A glutamate on the target sat at the centre of the site, held between a lysine and an arginine of the starting antibody Fv. The target was the peptidase C23 domain of the RNA replication polyprotein of Citrus leaf blotch virus.

Target sequence: YKNTCLINAFSKAMKRSKQAIIAKLKTVNSPFWSRYLSEGNGGSIEDCQSACEALDVTVDLNVNGKCVVLGKGALRISMALRNNHFSVIN

Starting Fv: VH: EVQLVQSGAEVKKPGSSVKVSCKASGGSFRYLKISWVRQAPGQGLEWMGVIIQFLRYINYAQKFQGRVTITADESTSTAYMELSSLRSEDTAVYYCARVRLRGSGSYFDYWGQGTLVTVSS VL: NFMLTQPHSVSESPGKTVTISCTRSSGGVGNYSVQWYQQRPGSAPTTVIYESRKRPSGVPDRFSGSIDSSSNSASLTISGLKTEDEADYYCQSTEGFFTEIVFGGGTKLTVL

Computed backbone of the complex, before any changes:
């Protein structure tokens, strides 16, 4: 798979396997997430928002020192987007 | 397929305001994210500001801060740009463009047809 | 803040290759996405390159984008030049998400 850093971040933060994360995303929109995983484009903030909706989580995302809130789920995750790379903040 | 359709041309007097609309339709237009860019006759492109509705984020170019107001209506997938205290140098074609938040910064993938605003005394 | 500097005009014959430069005044050009927009007379801009090297669907592969860190510049290269490529070309970049969007001054391409 390509575009794995967003999936890896959710896998780490939610303590679930990448395959479990991918399976959940695909139950919501298989064509989109199958295409996303096959392309080498890197993640977008929109992709992170779509993932939050599918995974039913909230992400506090730090981008260039600015924090934005994605999703509306009960589980909250802190992430950073730096140099086109998503990572977890603890 | 994403389409951005703007309101029609306007003629305004100095000191007045103009409000231009930009309706998004088609394609995978899931989140309303619209930037406004203007182009004076014979000149280059000039960024005015952006609204990213799902982030509750609005940012204005410093040059237009205090004169520009960008709003959106998610229910109609329409963004609006209002420019106040118009001057003759505000005569330009005003474009809306869909914003992508991908890679290492913001960019535009679809553009509206443009709205000519003429400011004349 | 930073600036993007483009040549005012370039010209080349049909079938040849032209390169349009876009020099960034500060910050590494490779650290931020560079976009290229084509604008034909009387028309709205269209995106021909995004994320420095990528083409939207429908843009011919004779359009390509590149980065040169040594000159801190991006380039749009159009090979197999056609008369319909005659247009104004603008580069665009940022200092990351949620920052001001900056355009280059534009380059008029003439196909002779």
């Amino acid at each position: 798979y390509k575009n794995t850093c967003l999936i890896n971040a959710f896998s780490k933060a939610m303590k679930r396997s990448k395959q479990a994360i991918i399976a959940k995303l695909k139950t919501v929109n298989s064509p989109f997430w199958s295409r996303y995983l096959s392309e080498g484009n890197g993640g977008s903030i929109e992709d992170c928002q779509s993932a939050c909706e599918a995974l039913d989580v909230t992400v506090d995302l730090n981008v260039n020192g600015k924090c934005v809130v994605l999703g509306k789920g009960a589980l909250r995750i802190s992430m950073a987007l730096r140099n086109n790379h998503f990572s977890v903040i603890n | 397929e994403v389409q951005l359709v703007q309101s029609g041309a306007e003629v305004k007097k100095p000191g007045s305001s103009v409000k231009v609309s930009c309706k998004a339709s088609g394609g995978s237009f899931r989140y309303l994210k619209i930037s406004w860019v203007r182009q004076a006759p014979g000149q280059g492109l000039e960024w005015m500001g952006v609204i990213i509705q799902f982030l509750r984020y609005i940012n204005y170019a410093q040059k237009f801060q205090g004169r520009v107001t960008i709003t959106a209506d998610e229910s109609t997938s329409t963004a609006y740009m209002e420019l106040s205290s118009l001057r003759s140098e505000d005569t330009a074609v005003y474009y809306c463009a869909r914003v992508r938040l991908r890679g290492s910064g913001s960019y535009f993938d679809y553009w509206g047809q443009g709205t000519l605003v003429t400011v004349s005394s | 803040n930073f600036m993007l500097t483009q040549p005012h005009s370039v010209s080349e014959s049909p079938g040849k290759t032209v390169t349009i430069s876009c020099t960034r005044s500060s910050g590494g050009v490779g650290n931020y996405s560079v976009q290229w927009y084509q604008q034909r007379p009387g028309s709205a801009p269209t995106t021909v390159i995004y994320e420095s090297r990528k083409r939207p669907s429908g843009v011919p592969d004779r359009f390509s984008g590149s980065i040169d860190s040594s000159s801190n510049s991006a380039s749009l290269t159009i090979s197999g030049l056609k008369t319909e490529d005659e247009a104004d070309y603008y580069c665009q970049s940022t200092e990351g998400f949620f920052t001001e969007i900056v355009f280059g001054g534009g380059t008029k391409l003439t196909v002779l």

All structures and effects were computed rather than measured, with each effect resting on a structure prediction model's score for the interface. Numbering ran sequentially along each chain, with antibody residues marked heavy or light. The central glutamate was target Glu46, and its partners were heavy Lys33 and Arg100. Each round modified the template, the best design up to that point.

Round 1 put threonine in place of heavy Ser28, tryptophan in place of heavy Tyr31, asparagine in place of heavy Tyr57 and serine in place of heavy Gly103. The variant was inferior by the score. Tryptophan lacked the tyrosine's hydrogen bond to target Ser50, and asparagine gave up the contact with target Lys66. These losses may have outweighed the new serine's bonds to target Asn64 and Asn84.

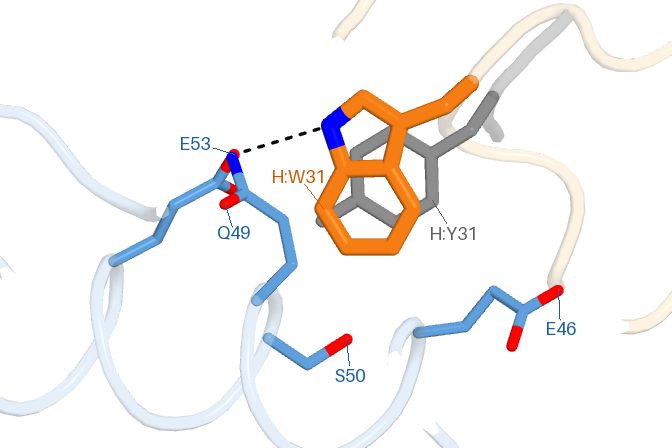
Tryptophan (orange) in place of heavy Tyr31 (gray), with target Glu46, Gln49, Ser50 and Glu53 (blue). Here and below, any dashes link polar atoms that lie close in one sampled model; some don't hold up in repeat predictions, and the text doesn't count them.

In round 2, leucine in place of heavy Arg102 was inferior by the score. The arginine had lain against target Asn41, bonded to the Gly42 backbone and formed a salt bridge with Asp47. Leucine only grazed target Asn84, suggesting that this patch needed a polar partner.

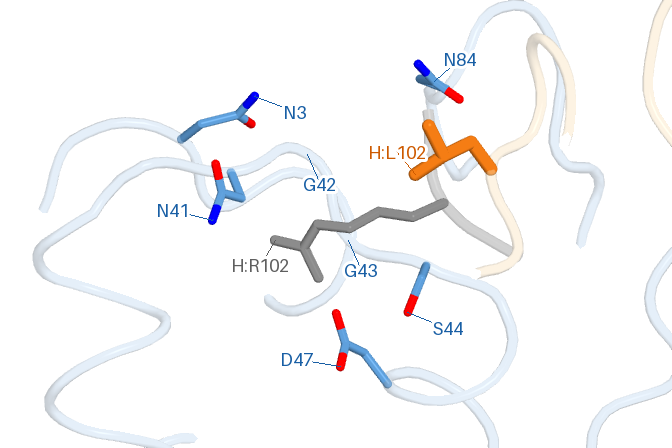
Leucine in place of heavy Arg102, with target Asn41, Gly42, Asp47 and Asn84.

Round 3 combined leucine in place of heavy Lys33, glutamate in place of heavy Tyr57, threonine in place of heavy Arg102 and serine in place of light Lys54. By the score it was far inferior, and the complex could not be modelled reliably. Removal of the positive charges paired with target Glu46 and Asp47 was a plausible cause.

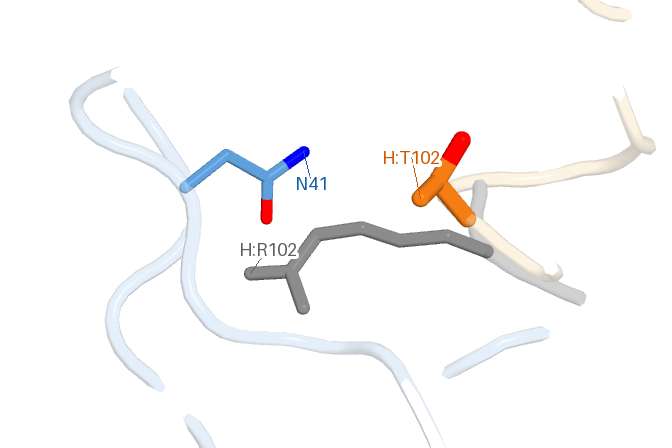
Threonine in place of heavy Arg102, with target Asn41 and the old binder overlaid on the new pose.

Round 4 introduced asparagine in place of heavy Arg30, lysine in place of heavy Tyr31 and isoleucine in place of light Phe97. This set was superior by the score and became the template. The salt bridge to target Glu53 passed from heavy position 30 to 31, while the isoleucine kept contact with target Val63 and added Ile45. The unchanged heavy Phe29 also settled against target Asn29, Phe32 and Ser50. No single replacement could be credited.

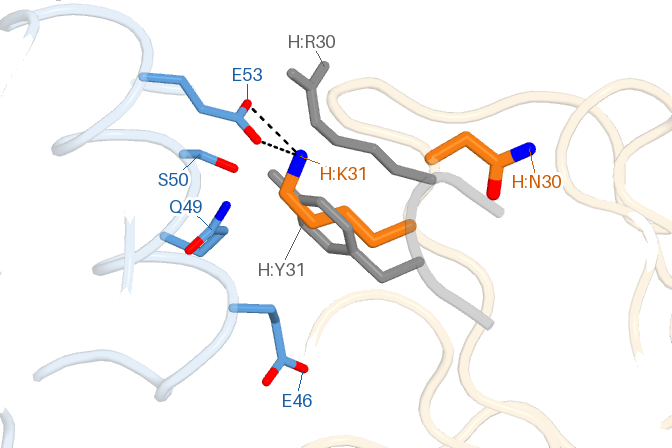
Lysine in place of heavy Tyr31 and asparagine in place of heavy Arg30, with target Glu46, Gln49, Ser50 and Glu53.

Round 5, with leucine in place of heavy Phe29, tyrosine in place of heavy Lys33, threonine in place of heavy Phe54 and tyrosine in place of heavy Leu101, was far inferior by the score. Its binding mode was uncertain. Three of the replaced residues had touched target Glu46 and two had covered Ile45, so the centre of the interface was probably disrupted.

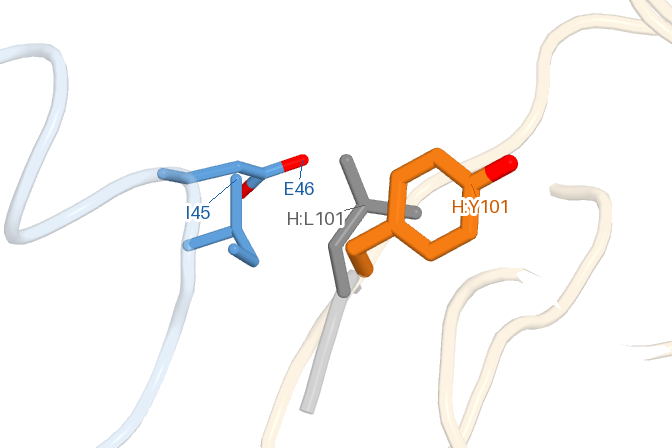
Tyrosine in place of heavy Leu101, with target Ile45 and Glu46.

Serine in place of heavy Gly103, tested alone in round 6, was superior by the score and was carried forward. It kept the glycine's backbone hydrogen bonds to target Asn64 and Asn84, while its side chain met Leu81 and bonded to Asn84 and the Asn83 backbone. A small hydroxyl group apparently suited this polar loop, although heavy Ser104 lost its own bonds there. The accompanying replacements in round 1 may have masked this benefit.

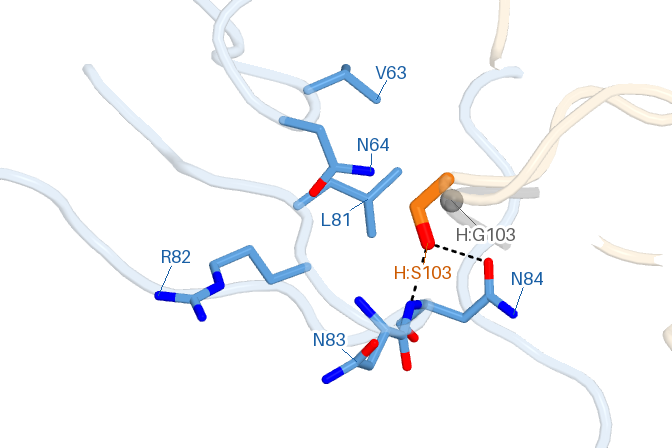
Serine in place of heavy Gly103, with target Asn64, Leu81, Asn83 and Asn84.

Round 7 put histidine in place of heavy Leu101, leucine in place of heavy Arg102 and asparagine in place of light Glu51. The result was far inferior by the score, with no dependable structure. The original leucine had covered target Ile45 and Glu46, the arginine had bonded to target Asn41, Gly42 and Ser44, and the glutamate had bonded to target Asn84. Disturbing any of these could have contributed.

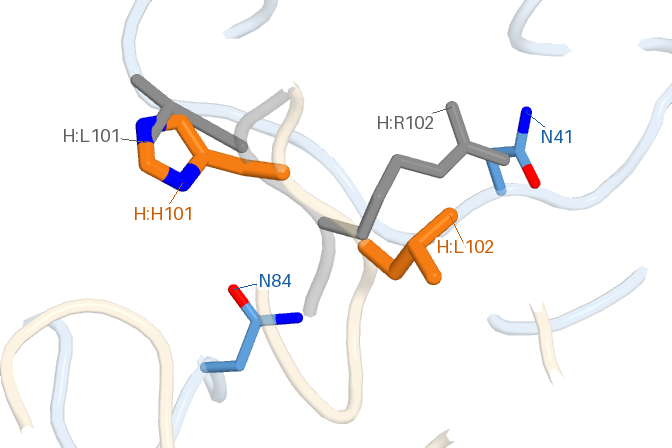
Leucine in place of heavy Arg102 and histidine in place of heavy Leu101, with target Asn41 and Asn84 and the old binder overlaid on the new pose.

Round 8 tested leucine in place of heavy Phe29, tyrosine in place of heavy Lys31, isoleucine in place of heavy Leu55 and aspartate in place of heavy Ser104. Together they were far inferior by the score. Leucine lost the phenylalanine's contact with target Phe32, and tyrosine exchanged the salt bridge to target Glu53 for hydrogen bonds. Isoleucine remained peripheral. Aspartate bonded to target Asn84 but brought negative charge towards an acidic site, a possible further cost.

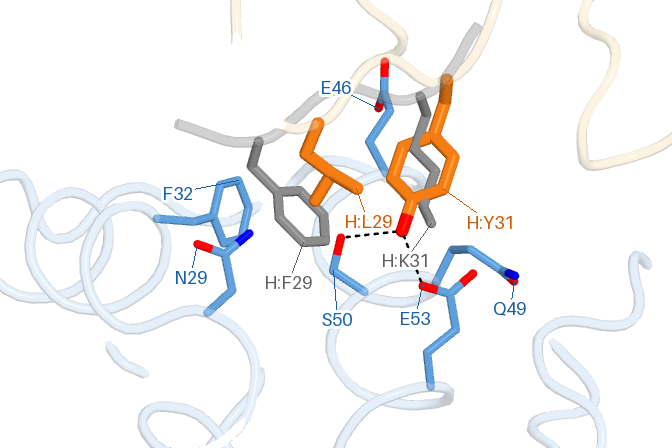
Tyrosine in place of heavy Lys31 and leucine in place of heavy Phe29, with target Asn29, Phe32, Ser50 and Glu53.

In round 9, lysine in place of heavy Phe29, tyrosine in place of heavy Lys31 and lysine in place of heavy Leu101 proved far inferior by the score. The Fv could not be placed with confidence. The hydrophobic partners of target Phe32 and Ile45 had both become charged, which probably made them costly to bury.

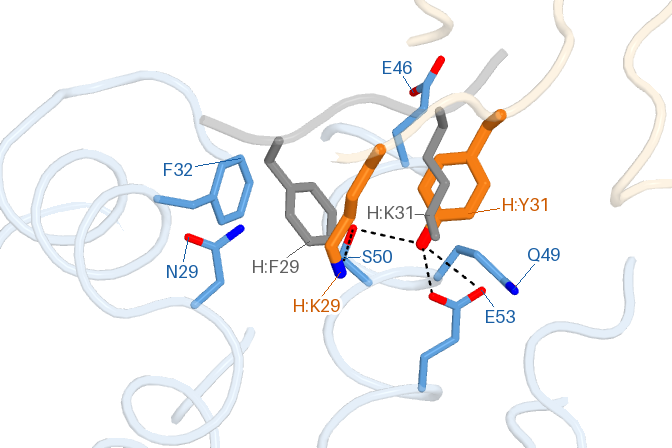
Tyrosine in place of heavy Lys31 and lysine in place of heavy Phe29, with target Asn29, Phe32, Ser50 and Glu53.

Round 10 isolated serine in place of heavy Phe29, which was far inferior by the score. Serine kept none of the ring's contacts with target Asn29, Phe32 and Ser50. The Fv shifted, and heavy Lys31 lost its salt bridge to target Glu53, suggesting that a hydrophobic side chain had anchored this loop.

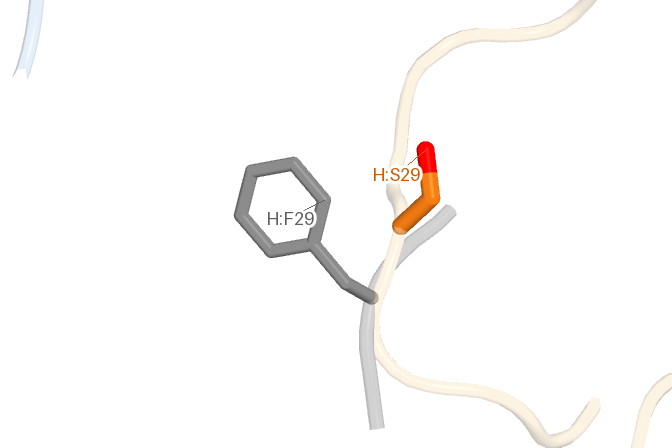
Serine in place of heavy Phe29, with the old binder overlaid on the new pose.

Round 11 combined threonine in place of heavy Ser28, leucine in place of heavy Phe29, tyrosine in place of heavy Lys31 and isoleucine in place of heavy Ser106. Superior by the score, it became the template. Threonine added contact with target Pro31, leucine lay against target Phe32 and Glu46, and tyrosine bonded to target Glu53 and the Ser50 backbone. Isoleucine made no persistent contact. The same leucine and tyrosine had appeared in round 8, so the opposite outcomes presumably arose from the accompanying replacements, whose separate effects were unresolved.

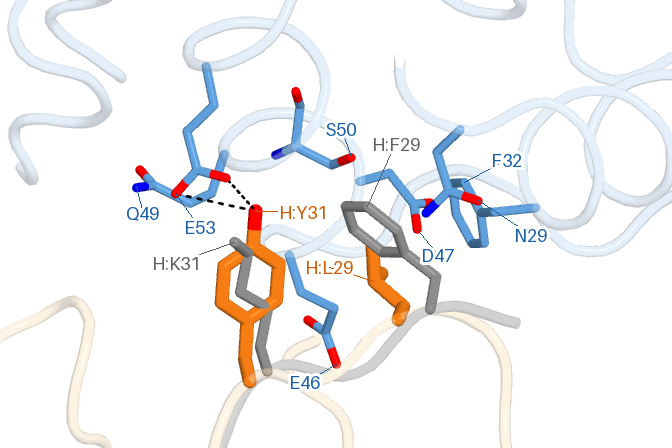
Tyrosine in place of heavy Lys31 and leucine in place of heavy Phe29, with target Phe32, Glu46, Ser50 and Glu53.

Round 12, with glutamine in place of heavy Leu29, tyrosine in place of heavy Leu55 and serine in place of light Glu51, was far inferior by the score. No reliable complex emerged to explain this. Possible causes were a polar group beside target Phe32, added bulk near Val68 and Leu70, and loss of a bond to Asn84.

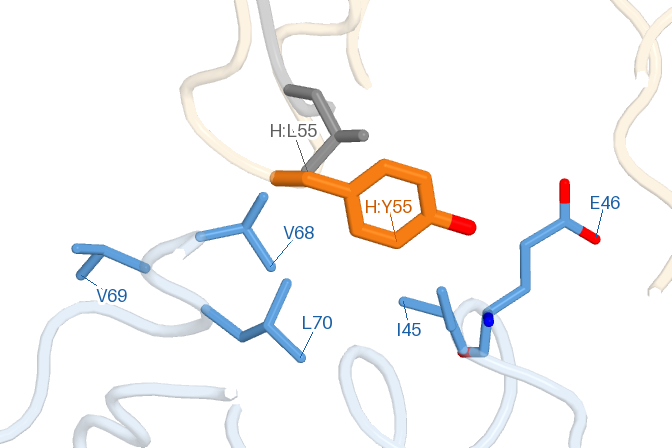
Tyrosine in place of heavy Leu55, with target Ile45, Val68, Val69 and Leu70.

In round 13, tyrosine in place of heavy Leu101 was by itself far inferior by the score. Tyrosine still touched target Ile45 and Glu46 and bonded to the latter, but the leucine's backbone hydrogen bonds to both were gone. The Fv shifted, and heavy Thr28 lost its contacts. The ring was probably too large to let the two backbones meet.

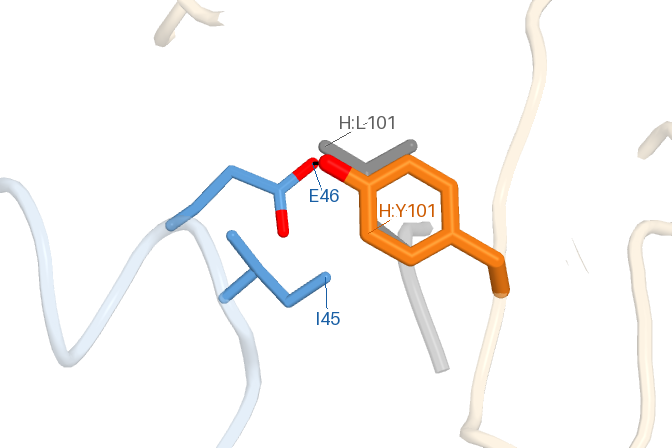
Tyrosine in place of heavy Leu101, with target Ile45 and Glu46.

Proline in place of heavy Lys33, in round 14, was probably inferior by the score. The salt bridge to target Glu46 gave way to a glancing contact, and heavy Thr28 came away from target Asn29, Pro31 and Phe32. New interactions, including a bond from heavy Asn30 to target Glu53, may have partly compensated.

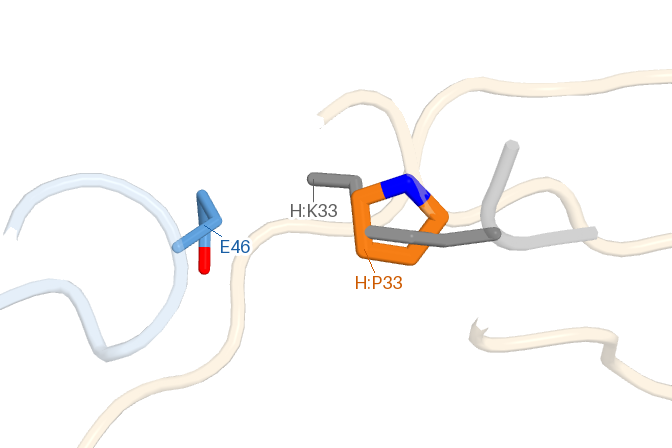
Proline in place of heavy Lys33, with target Glu46.

Round 15 put asparagine in place of heavy Lys33, arginine in place of heavy Val99 and leucine in place of heavy Arg102. By the score, the variant was far inferior. Target Glu46 lost its salt bridges to both heavy Lys33 and Arg100, receiving a hydrogen bond from the asparagine and hardly any contact from the new arginine. Leucine still lay against target Ser44 and Asn84 but could not bond to Gly42 or Ser44. These polar losses were the likely cause.

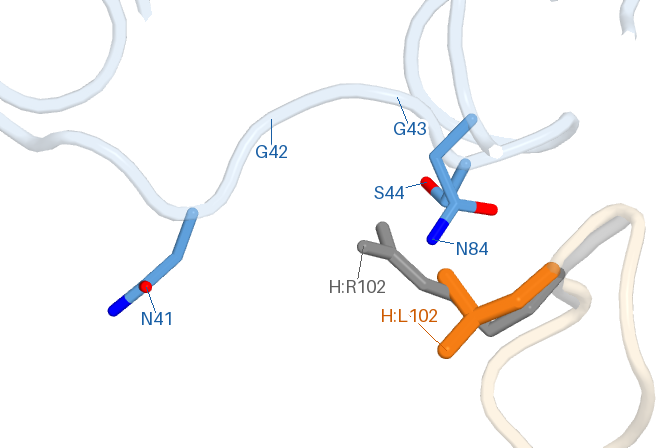
Leucine in place of heavy Arg102, with target Gly42, Ser44 and Asn84.

The template from round 11 was the best design overall, far superior to the starting Fv by the score and with a confidently predicted interface. Its new residues were heavy Thr28, Leu29, Asn30, Ser103 and Ile106 and light Ile97, while heavy position 31 had returned to tyrosine.

Final Fv: VH: EVQLVQSGAEVKKPGSSVKVSCKASGGTLNYLKISWVRQAPGQGLEWMGVIIQFLRYINYAQKFQGRVTITADESTSTAYMELSSLRSEDTAVYYCARVRLRSSGIYFDYWGQGTLVTVSS VL: NFMLTQPHSVSESPGKTVTISCTRSSGGVGNYSVQWYQQRPGSAPTTVIYESRKRPSGVPDRFSGSIDSSSNSASLTISGLKTEDEADYYCQSTEGIFTEIVFGGGTKLTVL

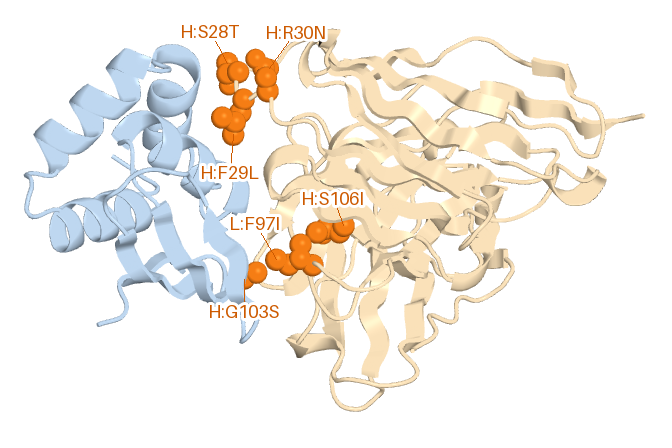
The final complex, with the target pale blue, the binder pale orange and side chains that differ from the start as orange spheres.

The predictions favored a binder built around target Ile45 and Glu46, with positive charges at heavy positions 33 and 100, leucine at heavy 101 to allow close backbone pairing, and heavy Phe54 alongside. The neighboring polar loops were best served by arginine at heavy 102 and serine at heavy 103, with light Glu51 also bonding to target Asn84. Target Phe32 called for a hydrophobic residue at heavy 29, either phenylalanine or, in a suitable context, leucine. Target Glu53 accepted tyrosine or lysine at heavy 31, and hydrophobic light residues 97 and 98 covered target Val63 and Val68. The predictions argued against removing the charges around target Glu46, placing a bulky ring at heavy 101, making heavy 102 nonpolar or making heavy 29 small and polar.